# Side-chain swaps at the interface between a nanobody and an ABM domain

## Sequences and site

Target, an ABM domain-containing protein from Alteromonadales: MQVLELVTFKAKAGTSHEKIIELNELVMEKVKEFQGFIYRSLCYQSTNQSWIDVVYWQDEASAKLAQEQFMQSEVCQQLMSVIDVESTQLQHADILLSSCTQESEQSG

Starting binder, a nanobody (VHH): EVQLVESGGGLVQAGGSLRLSCAASGSPGEILVMGWYRQAPGKQRVVVASISSRGNTYYSNSVKGRFTISRDNAKNTVYLQMNSLKPEDTAVYYCWLFNDGWRFYWGQGTQVTVSS

The two are predicted to dock like this:
């Protein structure tokens, strides 16, 4: 079952949008190499000053392994230095319908 | 409630050794990664080392070869053996964990002071 991974976080005071985006471009290149990666969007919600990272994985096992690998990467360490780690929340949900990927339902 | 309790910090001369430990209590669930950060006065918090539930380790370049991280999964405990300590290792060392419920937890920190 394909899964959604939803991450929300806030930046530390004084950290620019440009810095968060630059680090997340590095995150994107790393995450795209992980087995089971499907899709990622990084978003910003100005009303709450919150960042939202949406990731699709082929299955729960892929998501879990990717998290373990990412949490030990150099780029994750750089990101954690500029975000409010206590604000971070992660959720998984089963993807039941999606128009974003052609392989999620094998309906090409 | 998950709590992390660090121990093993203190004052040591340069070239000396310390062993930090950190036990997670409460109901932490399946712990995927445990690790250590440190924060020197006036500096940002930086990663020192981490270890996954599968035993994969990471070390920052500044401590590689001198520090060894290990964990006891049955006791939900992580250890940091710090050898060949230098004055620049002086910092508050924080234990942290990341679990299968997608939560981060942090300890209160333990002071390590290395005199020259």
């Amino acid at each position: 079952m394909q899964v959604l991974e939803l991450v929300t976080f806030k930046a530390k005071a004084g950290t620019s949008h440009e810095k968060i985006i630059e680090l997340n471009e590095l995150v994107m290149e790393k995450v795209k190499e992980f087995q089971g990666f499907i899709y990622r969007s990084l978003c910003y919600q100005s009303t709450n000053q919150s960042w939202i990272d949406v990731v699709y994985w082929q299955d729960e096992a892929s998501a879990k392994l990717a998290q373990e690998q990412f949490m030990q990467s150099e780029v994750c360490q750089q990101l954690m230095s500029v975000i409010d780690v206590e604000s971070t929340q992660l959720q998984h949900a089963d993807i039941l319908l999606s128009s974003c990927t052609q392989e999620s339902e094998q309906s090409g | 409630e998950v709590q992390l309790v660090e121990s093993g910090g203190g004052l040591v001369q340069a070239g000396g050794s310390l062993r930090l430990s950190c036990a997670a209590s409460g109901s932490p669930g399946e712990i995927l990664v445990m690790g250590w950060y440190r924060q020197a006065p006036g500096k940002q918090r930086v990663v020192v080392a981490s270890i996954s539930s599968r035993g994969n380790t990471y070390y920052s370049n500044s401590v590689k070869g001198r520090f060894t991280i290990s964990r006891d999964n049955a006791k939900n405990t992580v250890y940091l053996q710090m050898n060949s300590l230098k004055p620049e290792d002086t910092a508050v060392y924080y234990c942290w964990l990341f679990n299968d419920g997608w939560r981060f937890y942090w300890g209160q920190g333990t002071q390590v002071t290395v005199s020259s």

Residues are numbered sequentially along each chain, not by an antibody scheme. All structures and outcomes here were computed, and none was measured.

The site was a largely helical face of the target, including Lys64, Gln67, Glu68, Met71, Gln72 and Met80, bordered by strand residues such as Val7 and Leu90. The binder's CDR1 and CDR2 met mostly polar side chains, while CDR3 lay over Met71 and reached the strands. Each mutant was built on and compared with the baseline, the best design up to that point.

## The binder's loops on the helical face

The first swap was tyrosine 58 to phenylalanine, in CDR2. The tyrosine had hydrogen-bonded to target Glu74 and rested against Glu74 and Gln77. In this mutant, the binder's predicted hold on the target was essentially unchanged, and the baseline stood. No reliable pose emerged, but the result suggested that the hydroxyl added little.

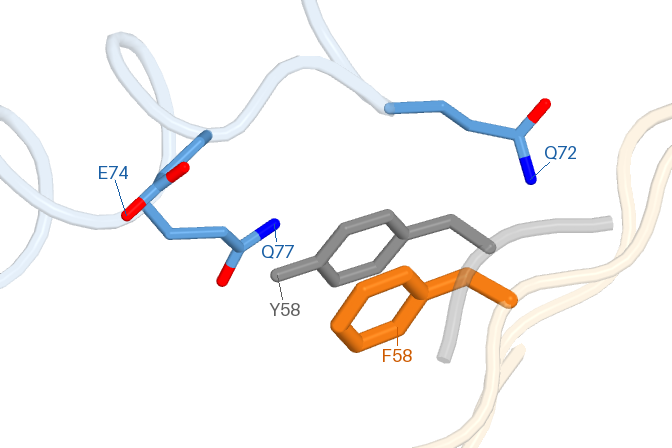
Tyrosine 58 to phenylalanine, with the old side chain in gray, the new one in orange, and target Gln72, Glu74 and Gln77 in blue. Each close-up shows one of several predicted models, with close polar atoms joined by dashes; the text follows the consensus of the predictions, so the two can differ.

The next mutant combined valine 33 to arginine with serine 53 to asparagine. The valine had lain against target Glu68, and the serine had hydrogen-bonded to it. This binder was expected to bind about as avidly as the baseline and was not kept. Arg33 bonded to the target's Met71 backbone, and Asn53 retained the Glu68 bond. The pose shifted, gaining hydrogen bonds to Gln72 and Gln77 but losing the salt bridge from binder Glu30 to target Lys64, so gains and losses may have cancelled.

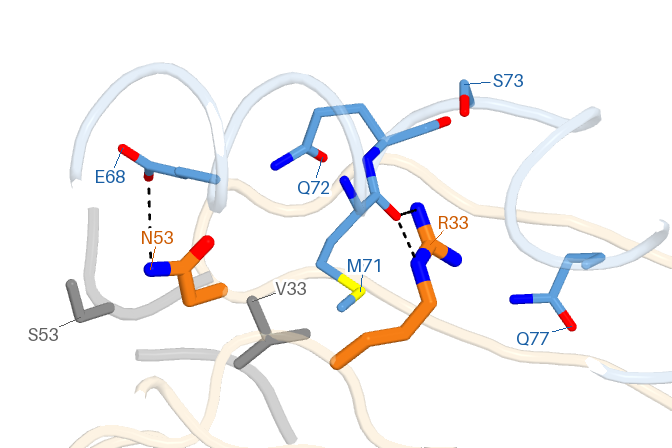
Valine 33 to arginine and serine 53 to asparagine, near target Glu68, Met71, Gln72 and Gln77.

In CDR3, phenylalanine 98 to tyrosine altered a ring that had touched target Gln67, Met71 and Leu90. Introduced into this binder, the swap was predicted to be neutral and was set aside. The pose was too uncertain to show where the hydroxyl went.

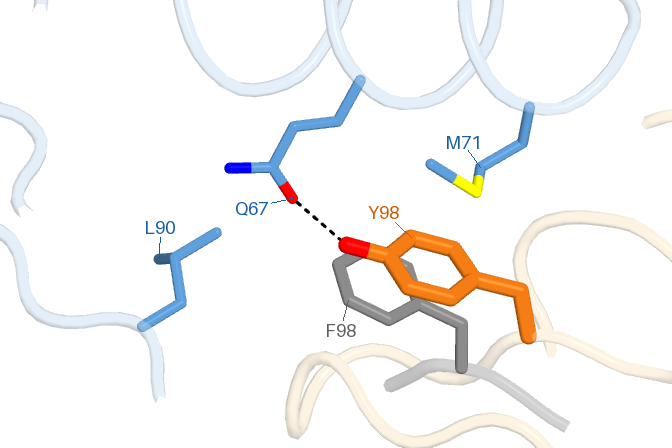
Phenylalanine 98 to tyrosine, near target Gln67, Met71 and Leu90.

Serine 52 to histidine replaced a small CDR2 residue lying against target Glu68. The mutant's modelled hold was weaker, and the serine stayed. Without a dependable pose, crowding by the larger ring was only a plausible guess.

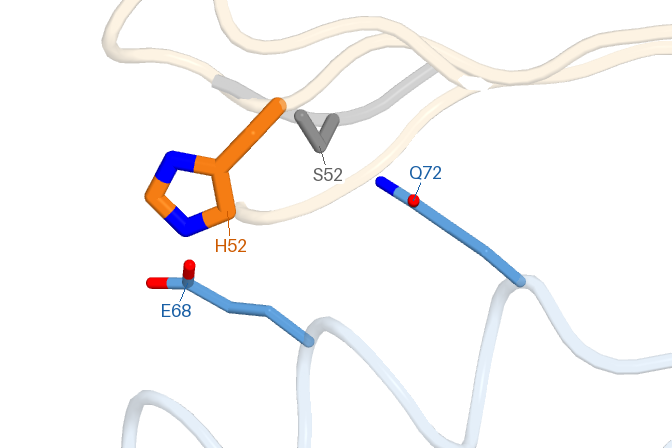
Serine 52 to histidine, near target Glu68 and Gln72.

Serine 52 to threonine was then paired with tyrosine 58 to histidine, changing the residues that had met target Glu68 and Glu74/Gln77, respectively. The pair was expected to bind about as avidly as the baseline, which remained in place. The pose was again unresolved, although threonine's modest size may have made it tolerable.

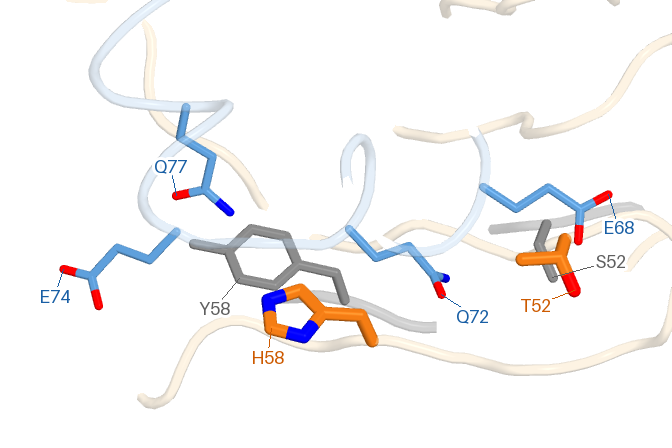
Serine 52 to threonine and tyrosine 58 to histidine, near target Glu68, Gln72, Glu74 and Gln77.

Phenylalanine 98 to valine removed the ring that had contacted target Gln67, Met71 and Leu90. This swap was a predicted improvement for binding and gave a new baseline. Val98 touched only Met71, while binder Trp102 left target Glu5 and reached Val7 and Phe70. A smaller hydrophobic residue probably gave its neighbours room to settle, which tyrosine would not have done.

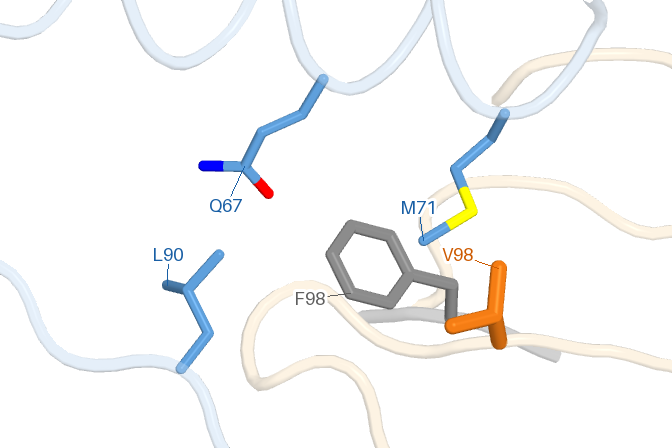
Phenylalanine 98 to valine, near target Gln67, Met71 and Leu90.

Next came tyrosine 58 to glutamate, at a position that now leaned on target Gln72. The binder's computed hold was stronger, and the swap was carried forward. Glu58 kept that contact, and binder Asn56 gained a hydrogen bond to Gln72, though binder Trp106 lost touch with Val85. A flexible polar side chain may have suited this polar patch better than the rings tried there.

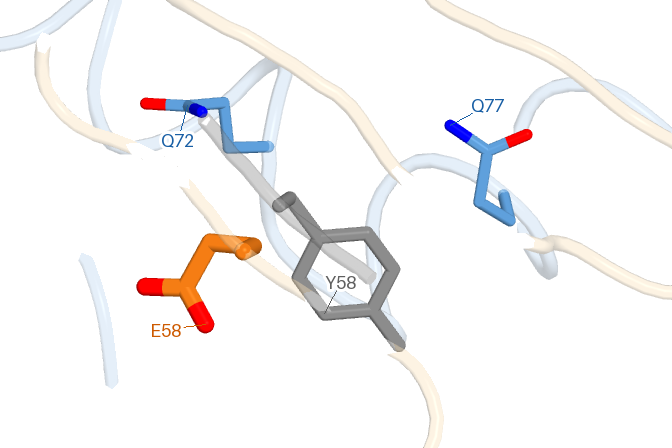
Tyrosine 58 to glutamate, near target Gln72 and Gln77.

## CDR3 between helix and strands

Tryptophan 102 to phenylalanine shrank a side chain that had spanned target Val7, Phe70, Met71, Thr88 and Leu90. The mutant was expected to bind less avidly than the baseline and was dropped. Phe102 no longer reached Val7 or Phe70, suggesting that a single ring filled this largely hydrophobic surface less well.

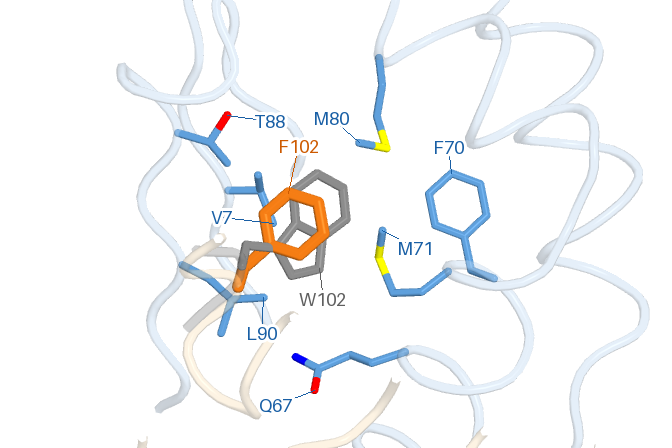
Tryptophan 102 to phenylalanine, near target Val7, Phe70, Met71, Thr88 and Leu90.

Serine 53 to glycine came together with phenylalanine 104 to tryptophan. The serine had hydrogen-bonded to target Glu68, and the phenylalanine had covered Met71, Met80 and Val85. Together, the swaps were predicted to improve binding, and both entered the baseline. Gly53 only grazed Glu68, Trp104 added Cys76 to the earlier contacts, and binder Trp102 exchanged Phe70 for contact and a hydrogen bond with Gln67. Fuller coverage of the sulfur-rich patch was a plausible cause, but neither swap was tested alone.

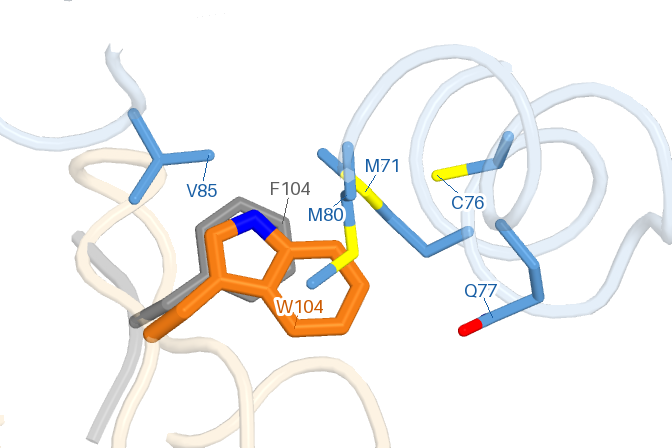
Phenylalanine 104 to tryptophan, near target Met71, Cys76, Met80 and Val85.

Tryptophan 102 to phenylalanine was tried on this baseline, where the indole touched target Val7, Met71 and Leu90 and both touched and hydrogen-bonded to Gln67. The predicted hold was weaker, so tryptophan remained. Phe102 kept the packing partners and added Thr88, but it had no donor for Gln67, which probably contributed to the loss.

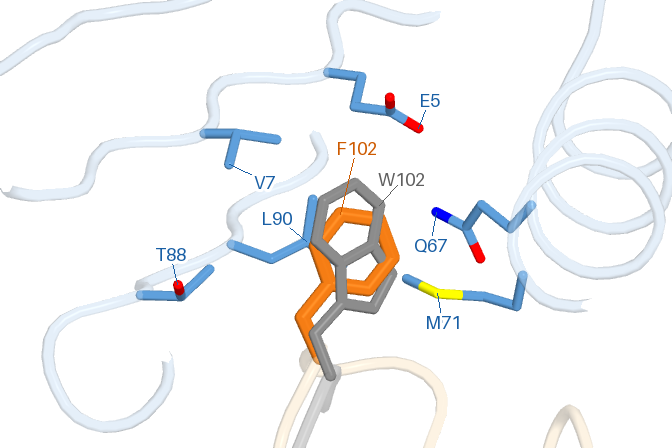
Tryptophan 102 to phenylalanine, near target Val7, Gln67, Met71, Thr88 and Leu90.

Valine 98 to phenylalanine restored the original residue where valine had touched target Met71. This binder was expected to bind far less avidly than the baseline and was discarded. Phe98 still met Met71, but binder Trp102 lost its Met71 contact and its Gln67 bond. The ring appeared to displace a more valuable neighbour.

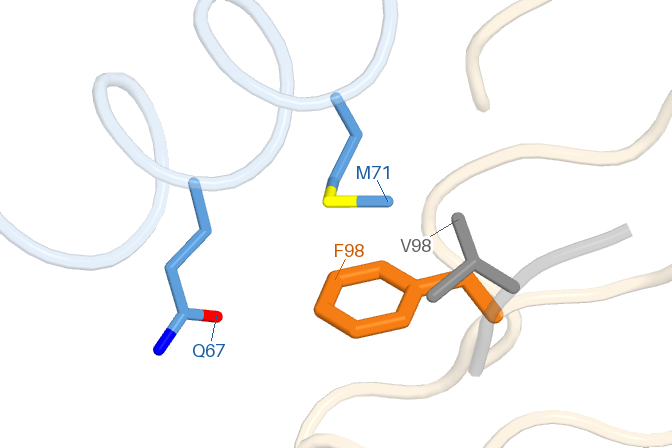
Valine 98 to phenylalanine, near target Gln67 and Met71.

## CDR2 and the CDR3 aromatic cluster

Serine 52 to leucine was combined with tryptophan 102 to phenylalanine. The serine had sat against target Glu68, and the tryptophan had linked Gln67 with Val7, Met71 and Leu90. The combination was a large predicted setback and was not adopted. No trustworthy pose was obtained. Phe102 alone had cost less, which suggested that the leucine added to the penalty.

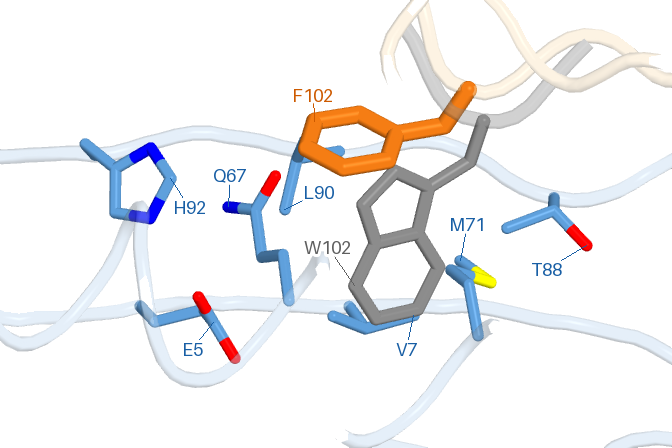
Tryptophan 102 to phenylalanine, with the mutant laid onto the earlier design's pose, near target Val7, Gln67, Met71 and Leu90.

Another mutant paired threonine 57 to glutamine with tryptophan 102 to tyrosine. The threonine had only brushed target Gln72, while the tryptophan had packed from Val7 to Met71 and bonded to Gln67. The modelled hold was weaker, and the baseline stood. Gln57 stayed peripheral, and Tyr102 kept the packing but bonded to Glu5 instead of Gln67. Tyrosine thus seemed an incomplete substitute for the indole, although the swaps were not separated.

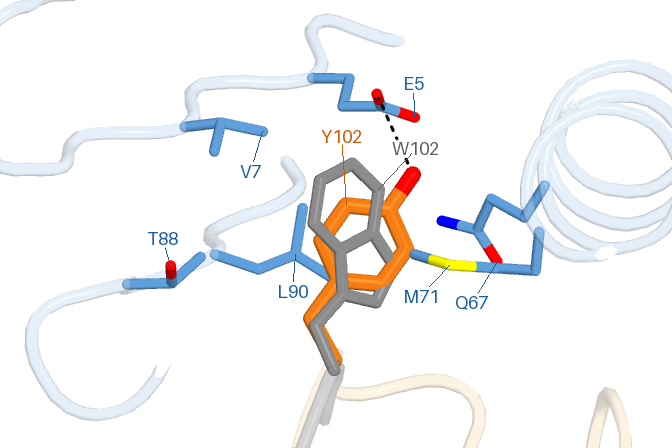
Tryptophan 102 to tyrosine, near target Glu5, Val7, Gln67, Met71 and Leu90.

Valine 98 to phenylalanine was next joined by tryptophan 104 to tyrosine. Both old residues had touched target Met71, and the tryptophan had also covered Cys76, Met80 and Val85. This mutant was expected to bind far less avidly and was set aside. Phe98 took over Cys76 and Met80, leaving Tyr104 with Val85 and a hydrogen bond to Gln77. Binder Trp102 lost Val7 and its Gln67 bond, and the salt bridge to target Lys64 broke, suggesting disruption well beyond the swapped sites.

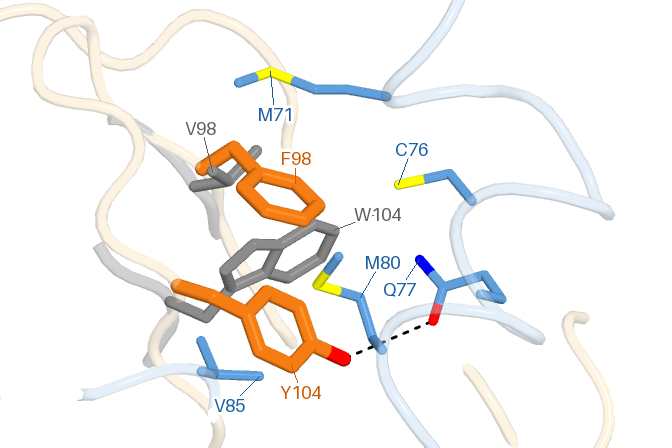
Valine 98 to phenylalanine and tryptophan 104 to tyrosine, near target Met71, Cys76, Gln77, Met80 and Val85.

Tryptophan 104 to tyrosine was also made alone, replacing the indole over target Met71, Cys76, Met80 and Val85. It was predicted to be a major setback for binding and was not retained. Tyr104 reached only Met71 and Val85. A smaller ring with a polar tip probably covered this nonpolar patch poorly.

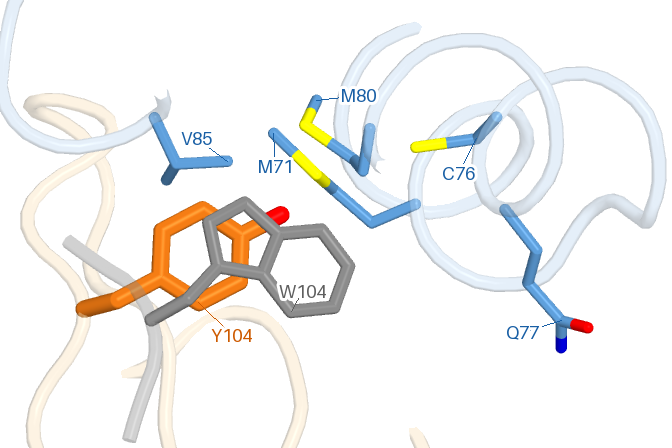
Tryptophan 104 to tyrosine, near target Met71, Cys76, Met80 and Val85.

Serine 52 to leucine, by itself, changed the residue beside target Glu68. The binder's predicted hold was much weaker, and serine was kept. Leu52 touched Glu68 and Gln72, while binder Val33 lost Gln72 and binder Trp102 lost its packing against Gln67. New backbone hydrogen bonds from CDR3 to target Thr88 and Leu90 evidently did not compensate. As with histidine, bulk in this polar spot probably disturbed the fit.

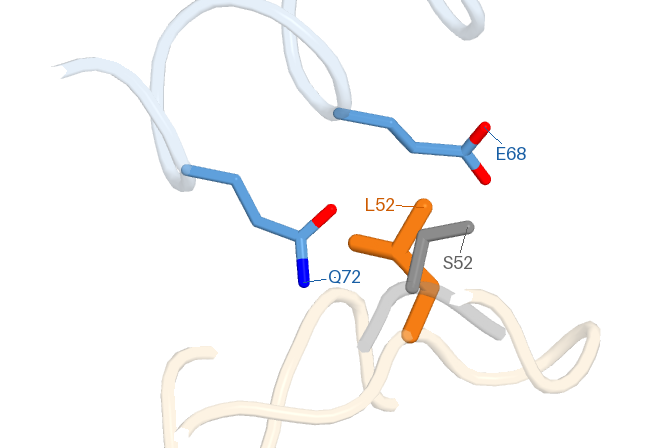
Serine 52 to leucine, near target Glu68 and Gln72.

Arginine 103 to lysine was tested with tryptophan 104 to tyrosine. The arginine had hydrogen-bonded to the backbone of target Glu86 and Thr88, and the tryptophan had covered Met71, Cys76, Met80 and Val85. The mutant was expected to bind far less avidly than the baseline and was dropped. Lys103 preserved the backbone bonds, but Tyr104 missed Cys76 and binder Trp102 let go of Gln67. Since tyrosine alone had carried a large penalty, it was the likelier cause.

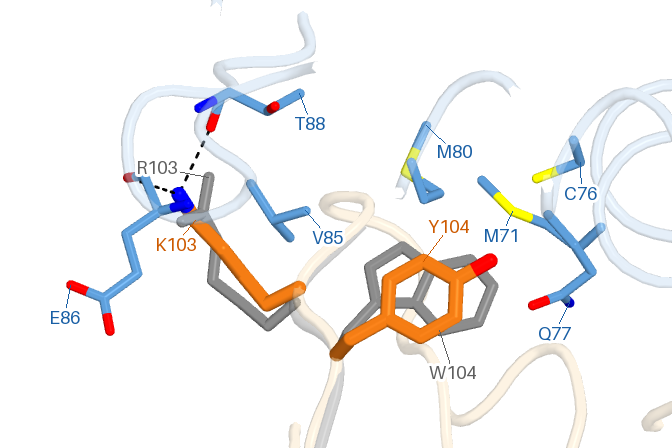
Arginine 103 to lysine and tryptophan 104 to tyrosine, near target Met71, Cys76, Met80, Val85, Glu86 and Thr88.

## The whole interface

The best design carried serine 53 to glycine, tyrosine 58 to glutamate, phenylalanine 98 to valine and phenylalanine 104 to tryptophan. It was predicted to bind far better than the starting binder, with moderate confidence in the modelled interface.

Its sequence: EVQLVESGGGLVQAGGSLRLSCAASGSPGEILVMGWYRQAPGKQRVVVASISGRGNTEYSNSVKGRFTISRDNAKNTVYLQMNSLKPEDTAVYYCWLVNDGWRWYWGQGTQVTVSS

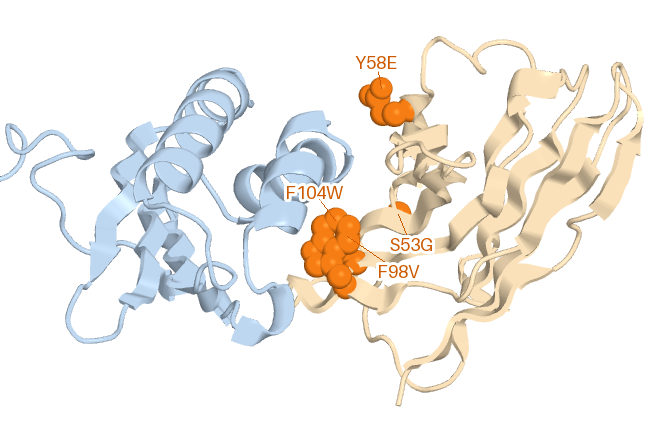
The final complex, with the target in pale blue, the binder in pale orange, and side chains that differ from the start as orange spheres.

The predictions favored a hydrophobic CDR3 cluster around target Met71. It needed tryptophan at binder position 102 to reach Val7 and Leu90 while bonding to Gln67, tryptophan at 104 to cover Cys76, Met80 and Val85, and a compact valine at 98 to leave room for both. Beside the cluster, either arginine or lysine at 103 could bond to the target's backbone.

On the polar side, the predictions favored a small residue at binder position 52 and glutamate at 58, next to target Glu68 and Gln72. The final model also held salt bridges from binder Glu30 and Arg54 to target Lys64 and Glu68, respectively, though neither binder residue was varied. The swaps to avoid, by these predictions, were bulky residues at 52, an aromatic ring at 98, and single rings in place of either tryptophan.